Designing a nanobody against a bacterial CULT domain

The target is a bacterial CULT domain-containing protein, possibly just one domain of it, and the binder is a nanobody of 125 residues. All structures and shifts in binding described here come from computation, not measurement.

Target: MHTKRGSFCAGAGGNGKNAFHCFFCGLAITSSDRFTTISHSNIHCFTNPSGLRCEIYTFSSCPGAIPYGQPTDEHSWFPEFRWSLALCRQCKNHLGWHYTSISKLSKPRGFWGLLSYHLRTR

Starting design: DVQLVESGGGLVQPGGSLRLSCAASGRTLRIYAMGWFRQAPGKEREFVVAILPDGSTSDAVSLEGRFTISRDNAKNTVYLQINSLRPEDTAVYYCASGHLLYFPSGRVVFTVRYWGQGTLVTVSS

The two are predicted to dock like this:
Amino acid sequence: MHTKRGSFCAGAGGNGKNAFHCFFCGLAITSSDRFTTISHSNIHCFTNPSGLRCEIYTFSSCPGAIPYGQPTDEHSWFPEFRWSLALCRQCKNHLGWHYTSISKLSKPRGFWGLLSYHLRTR
Amino acid sequence: DVQLVESGGGLVQPGGSLRLSCAASGRTLRIYAMGWFRQAPGKEREFVVAILPDGSTSDAVSLEGRFTISRDNAKNTVYLQINSLRPEDTAVYYCASGHLLYFPSGRVVFTVRYWGQGTLVTVSS
Repeated sequence: MHTKRGSFCAGAGGNGKNAFHCFFCGLAITSSDRFTTISHSNIHCFTNPSGLRCEIYTFSSCPGAIPYGQPTDEHSWFPEFRWSLALCRQCKNHLGWHYTSISKLSKPRGFWGLLSYHLRTR
Repeated sequence: DVQLVESGGGLVQPGGSLRLSCAASGRTLRIYAMGWFRQAPGKEREFVVAILPDGSTSDAVSLEGRFTISRDNAKNTVYLQINSLRPEDTAVYYCASGHLLYFPSGRVVFTVRYWGQGTLVTVSS
């Protein structure tokens, strides 16, 4: 677990890591060194059919989150991936989605898409 | 453990308004979505409206905006304002706490963890 304060992080020199915490309970969920690029970006904005705008960050791993439910491709914003809900491991609030590849040959095999407004840096 | 206590139910005339209160324990409003459900005689309990800790709300589309949820964090209390009351609004109203799940389809599900005891609202002339 890294503490963000510029160059004060665990031996990282001049590079700090931003920790992302659950907006609701403060549990450490993931960090900026886990950003991953999906479709040329680590930030995506989608609008669901009811008009709700969702801004998500994509990560390779989220130790503080847990996938929930059976993966499905219904209405998936990433066509080659199925999604499960992603919940905070501690308070169980909805943080976003966990994506798993439909094809075992595709890369990456999985990633996390978390709602920016359900994360905080402090 | 979370405790939820509703109040404010009673007899009202059609066209009137009523405000229900739900006092919550501890840090409930900070962590959990809060919501209101209702159950008319002989019917299933149904979702009315919810509010998240960040202040965002979700409501049942069929209720035509007559039901408004609000909160007072200092009093650890959530409110339901019911306007333009109709006889079909007669029900026991339950405060609930839990989680809102947002699906890419646009569906929203309120997963209830804790229920209040309920307060009766009767709309009658």

Residues are numbered sequentially along each chain, not by an antibody scheme. The starting design touches the target with all three CDR loops. In CDR1, R30 hydrogen-bonds to the backbone of target F23, and the backbone of I31 bonds to target N93. In CDR2, L52, P53 and D54 rest against target F23 and F24. CDR3 runs from H99, beside target C91, K92 and N93, to P104, among target H75, W77, W83 and W97. Each trial alters the template, meaning the best design so far.

Trial 1. When R30→N, L52→T and L101→F are applied, predicted binding stays about the same. N30 loses the hydrogen bond to target F23, and T52 gives up target F24. In CDR3, the larger F101 keeps the leucine's contact with target L85 and also reaches L87 and H94. Gains and losses may cancel, though their separate effects are unknown. The template stays.

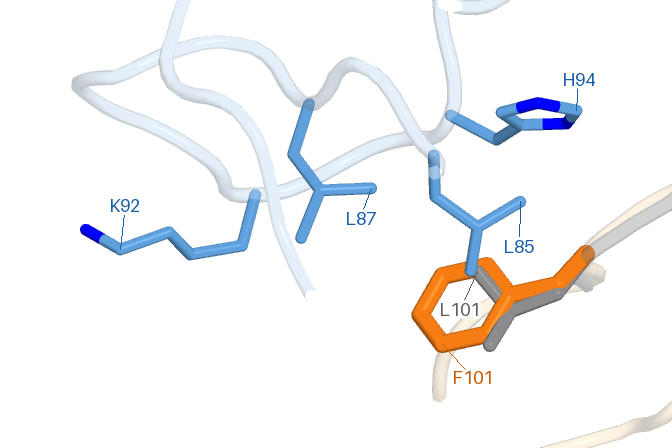
L101→F near target L85, L87, K92 and H94, with the old side chain gray, the new one orange and target residues blue. The close-ups each come from a single predicted structure, whose polar contacts are dashed; a bond that most other predictions lack is treated as absent in the text.

Trial 2. L101→T, compared with the template, produces looser predicted binding. Threonine still meets target L85 and even adds H94, but it is shorter and more polar than leucine. It probably covers this leucine-lined patch of the target less well. The change is dropped.

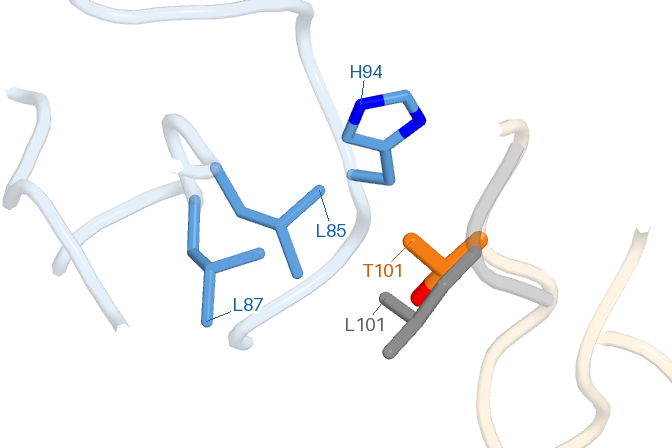
L101→T with target L85, L87 and H94.

Trial 3. The variant with L101→F, Y102→F and F103→Y, all in CDR3, is predicted to bind better. F101 again spans target L85, L87 and H94. F102, lacking the hydroxyl, trades target L52 for T3 while keeping its contact with H94 and its backbone hydrogen bonds to H94 and W97. Y103 stays against target W83, and the binder's L52 leaves target F24. Fuller nonpolar coverage may explain the gain, but no single change can be credited. All three enter the template.

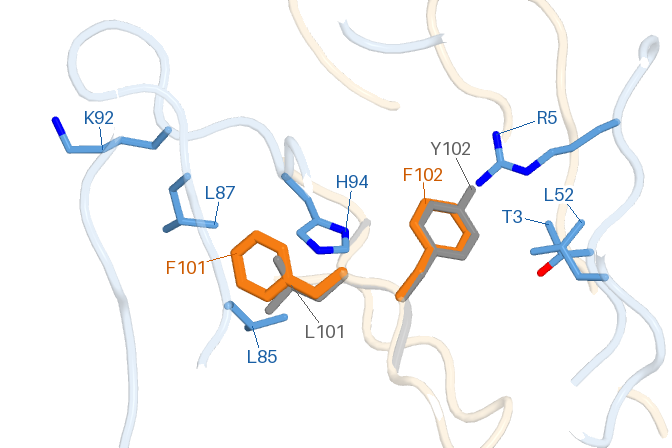
Y102→F and L101→F with target T3, L52, L85, L87 and H94.

Trial 4. R30→S with I31→V, in CDR1, is a predicted loss for binding. Serine ends the arginine's like-charge approach to target R120, but forfeits its hydrogen bond to the backbone of F23. V31 retains the backbone bond to target N93 with a smaller side chain. Either the missing bond or the reduced bulk could be responsible. Neither change is kept.

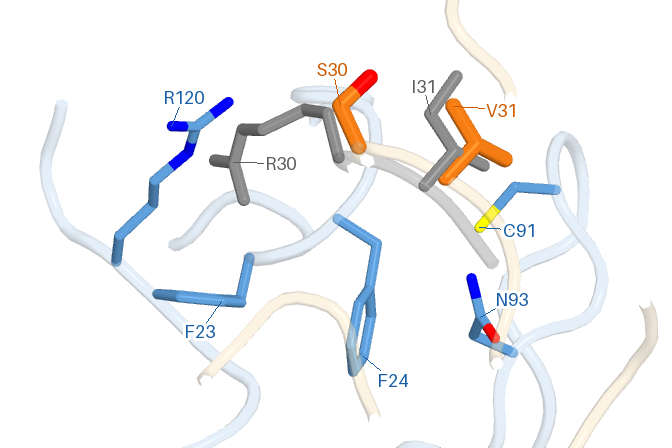
I31→V and R30→S with target F23, F24, C91, N93 and R120.

Trial 5. Should the binder carry L100→A, its affinity is expected to fall sharply. The variant cannot be placed on the target with confidence. L100 only grazes target H94, so direct contacts do not explain this. The leucine may instead support the shape of CDR3, and it stays.

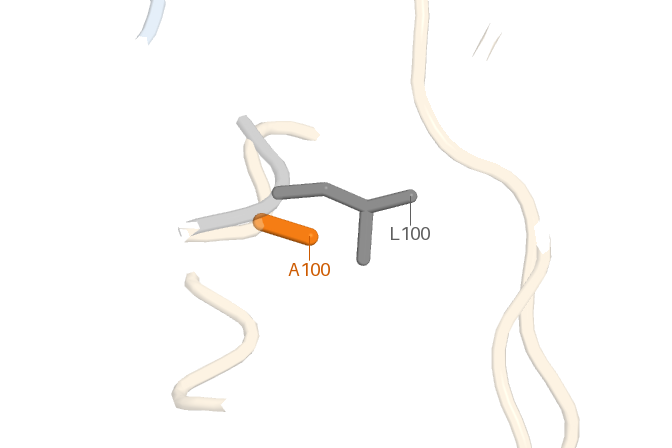
L100→A, with no target residue near enough to be drawn.

Trial 6. When D54→N in CDR2 and S105→R in CDR3 are applied, modelled binding weakens. In the template, D54 forms a salt bridge with target R5. Neutral asparagine loses it, though it stays against F23 and bonds to the backbone of Y117. R105 adds a hydrogen bond to target H75, and F102 gains target H118. The lost charge pair is a plausible cost, although the arginine may contribute too. The template stands.

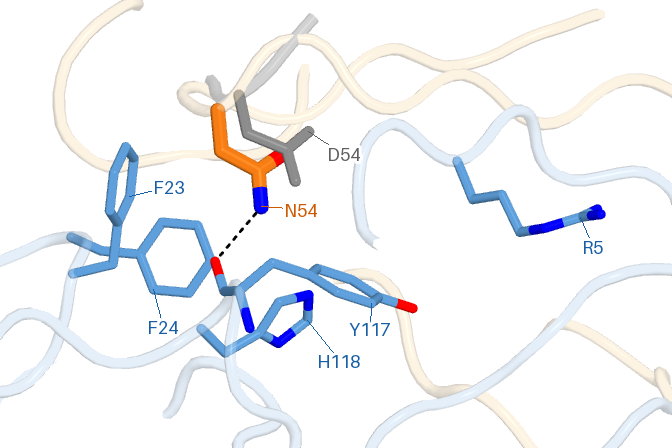
D54→N with target R5, F23, F24, Y117 and H118.

Trial 7. F102→R gives looser computed binding than the template. The ring's contacts with target T3 and H94 vanish, as does the backbone bond to W97, leaving the backbone bond to H94. Binder F47, T57 and S58 also lose contacts with the target's N-terminal segment. A flexible, charged chain seems a poor substitute for a flat ring here, and F102 remains.

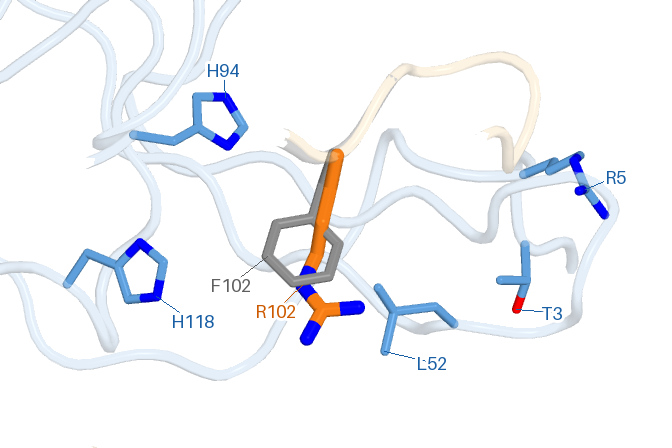
F102→R with target T3, R5, L52, H94 and H118.

Trial 8. The P104→L variant is severely impaired in predicted binding, and no reliable arrangement of the complex emerges. Proline nestles among target H75, W77, W83 and W97. Its compact ring suits aromatic faces and also restrains the loop's backbone. Leucine is nonpolar too, but presumably supplies neither that fit nor that restraint. The proline stays.

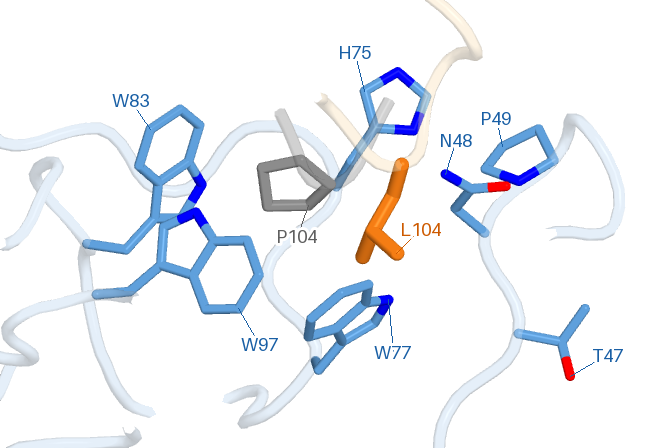
P104→L, laid onto the earlier design's pose, with target H75, W77, W83 and W97.

Trial 9. The combination of I31→T, S105→H and V108→F is a large predicted loss for binding. In the template, I31 bonds through its backbone to target N93, S105 touches H75, and V108 touches M1. The variant has no dependable placement, so its contacts cannot be read. Added polarity in CDR1 or crowding by the new CDR3 rings could be at fault. All three are discarded.

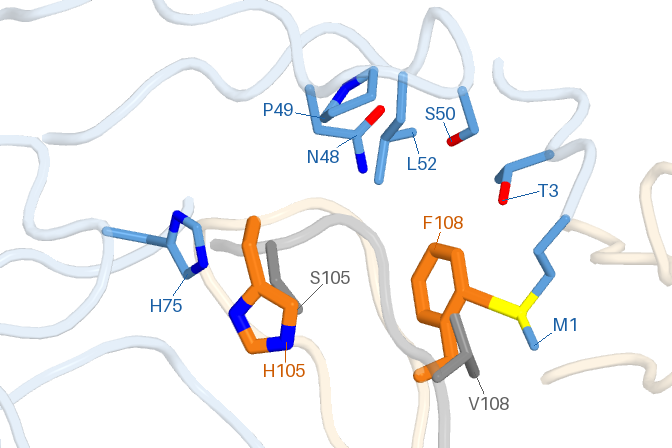
S105→H and V108→F with target M1, T3, P49, S50 and H75.

Trial 10. Should the binder carry D54→P, T57→N and S105→Y, its predicted affinity drops steeply. P54 cannot form the salt bridge to target R5, and N57 loses the threonine's backbone pairing with K4. Y105 still touches target H75. Binder R30, F47 and S58 also lose contacts, while S56 and F102 pick up target F24 and L52, respectively. Proline may distort CDR2, but its effect is not isolated. The template is unchanged.

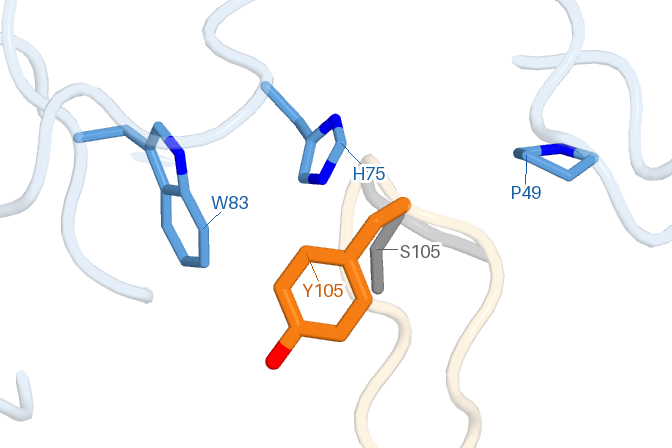
S105→Y with target P49, H75 and W83.

Trial 11. When S58→A is applied in CDR2, binding is expected to hold about level. Without the hydroxyl, the hydrogen bond to target T3 disappears. So do the F47 contact with target M1 and the backbone pairings of T57 and D59 with target K4 and H2. The target's N-terminal segment therefore seems to contribute little, which suggests that the cost in trial 7 lies mainly at position 102 itself. S58 is retained.

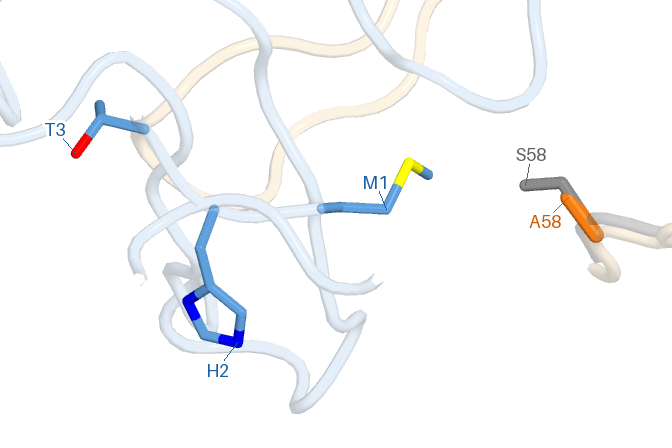
S58→A with target M1, H2 and T3.

Trial 12. Together, L100→I, F101→Y and P104→G produce far looser predicted binding than the template. I100, like leucine, just brushes target H94. Y101 keeps the ring's contacts and adds a hydrogen bond to the backbone of target K92, while F102 and Y103 gain target L52 and L85, respectively. G104, however, only skims the aromatic cluster, and S105 loses target H75. Removing the proline is the likeliest cause, though the other changes may share in it. None is kept.

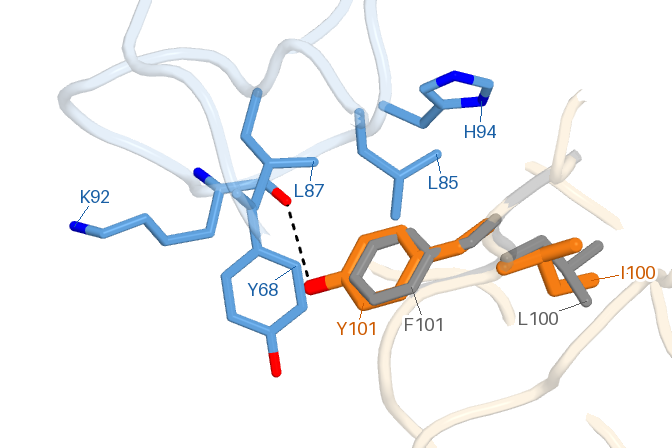
F101→Y and L100→I with target Y68, L85, L87, K92 and H94.

Trial 13. The L52→N variant, altered in CDR2, shows improved predicted binding. The template's leucine makes only glancing contact with target H118, and asparagine lies just as lightly against F24 and H118. The clearer difference is nearby, where binder D54 gains a hydrogen bond to target H118. Asparagine may help indirectly, by letting the loop settle so that this bond forms. N52 joins the template.

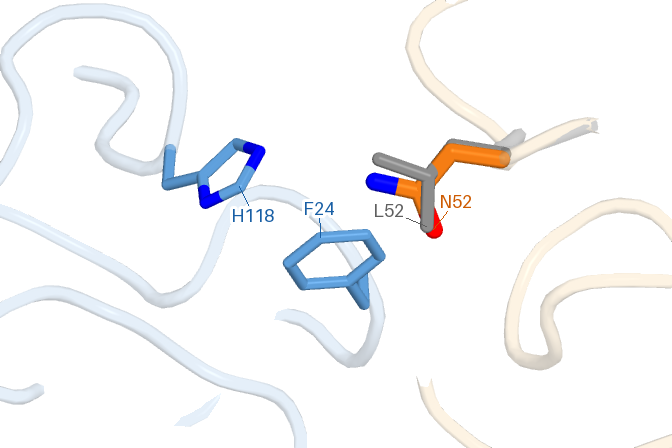
L52→N with target F24 and H118.

Trial 14. P53→A with Y103→I is a loss for modelled binding. A53 still meets target F24, and I103 still meets W83. Binder H99 loses its close fit against target N93, while R30 moves away from the like charge of target R120. These contacts do not settle the cause, though a branched chain may match the tryptophan's broad face less well than a ring does. Both changes are dropped.

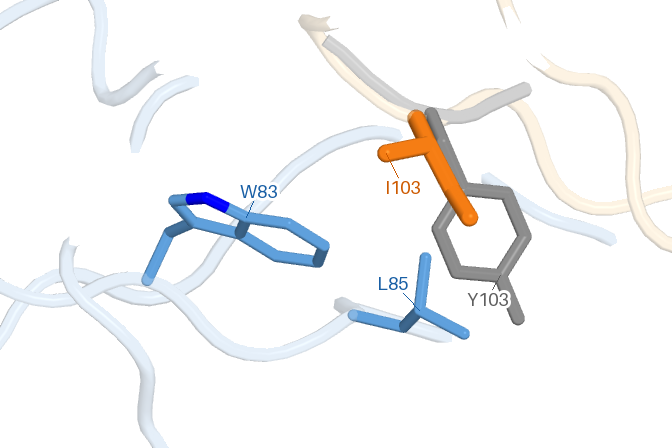
Y103→I with target W83 and L85.

Trial 15. Should the binder carry P53→G and H99→L, its affinity is predicted to rise. G53 only brushes target F23 and F24, but binder I31 now lies against F24. L99 gives up the histidine's hydrogen bond to target N93 yet stays against K92 and N93, perhaps suiting the nonpolar stem of the lysine. R30 again leaves target R120, and F101 loses H94. Glycine may let the loops fit more closely, but the credit cannot be divided. Both changes enter the template.

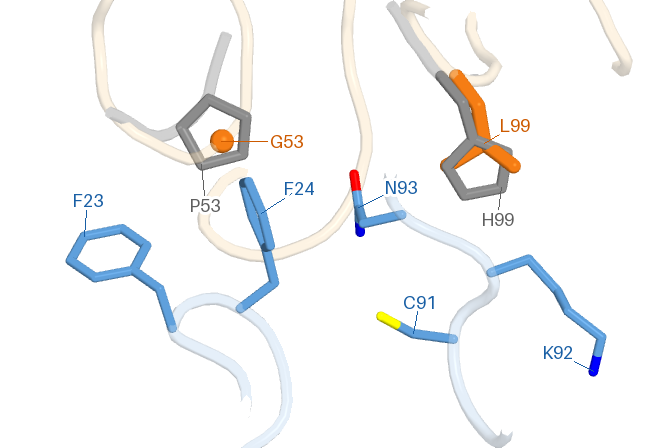
H99→L and P53→G with target F23, F24, C91, K92 and N93.

Trial 16. When D59→Q is applied in CDR2, predicted binding is essentially unchanged. The aspartate's backbone pairs with that of target H2, whereas glutamine makes no lasting contact. As in trial 11, a bond to the target's N-terminal segment appears dispensable. The template keeps D59.

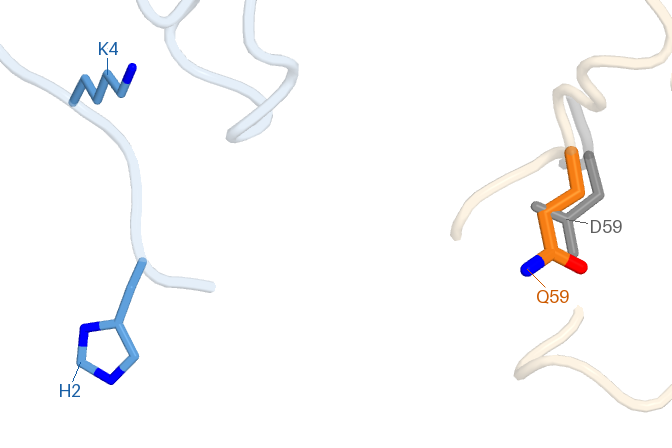
D59→Q with target H2 and K4.

Trial 17. P104→G alone produces far looser predicted binding than the template, with no trustworthy placement on the target. Glycine offers no side chain to target H75, W77, W83 and W97, and it frees the backbone. This supports the reading of trial 12 and, with trial 8, suggests that the site needs proline's particular shape and stiffness. P104 stays.

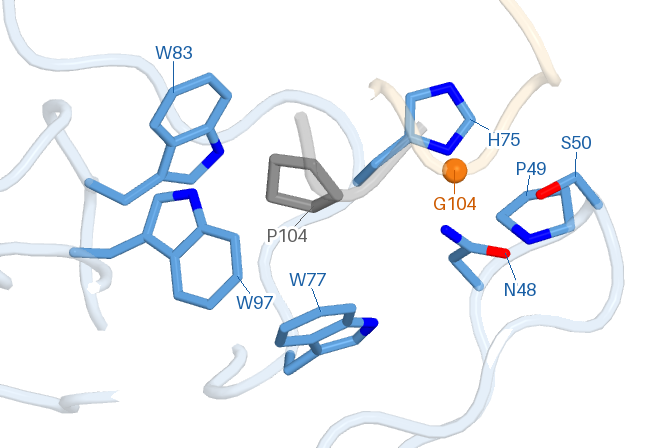
P104→G, laid onto the earlier design's pose, with target H75, W77, W83 and W97.

The best design overall is the template from trial 15, carrying L52→N, P53→G, H99→L, L101→F, Y102→F and F103→Y. It is predicted to bind far better than the starting design, and its interface is modelled with confidence.

Final design: DVQLVESGGGLVQPGGSLRLSCAASGRTLRIYAMGWFRQAPGKEREFVVAINGDGSTSDAVSLEGRFTISRDNAKNTVYLQINSLRPEDTAVYYCASGLLFFYPSGRVVFTVRYWGQGTLVTVSS

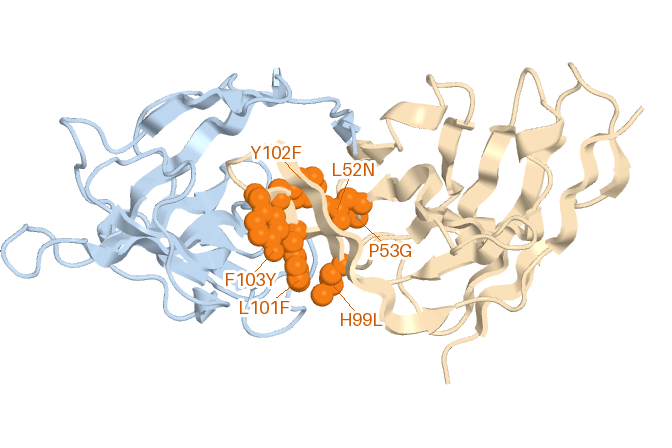
The whole final complex, with the target pale blue, the binder pale orange and the side chains that differ from the start as orange spheres.

For this target, the predictions favor an interface carried by a largely nonpolar CDR3. They most strongly favor proline at 104, among target H75, W77, W83 and W97, and leucine at 100, probably for loop shape. Between these, the preferred set is aromatic: F101 over target L85 and L87, F102 against H94 with backbone bonds to H94 and W97, and Y103 against W83.

Around that core, the predictions favor N52 and an acidic D54 facing target R5 and H118. They also favor G53 and L99, tested only as a pair, with I31 against target F24, C25 and C91. Side chains at 58 and 59, by the target's N-terminus, appear to matter little.

The changes to avoid on these predictions are alanine at 100, threonine at 101, arginine at 102, and leucine or glycine at 104. Removing the charge at 54, enlarging S105 and replacing I31 also call for caution, though each is tested only alongside other changes.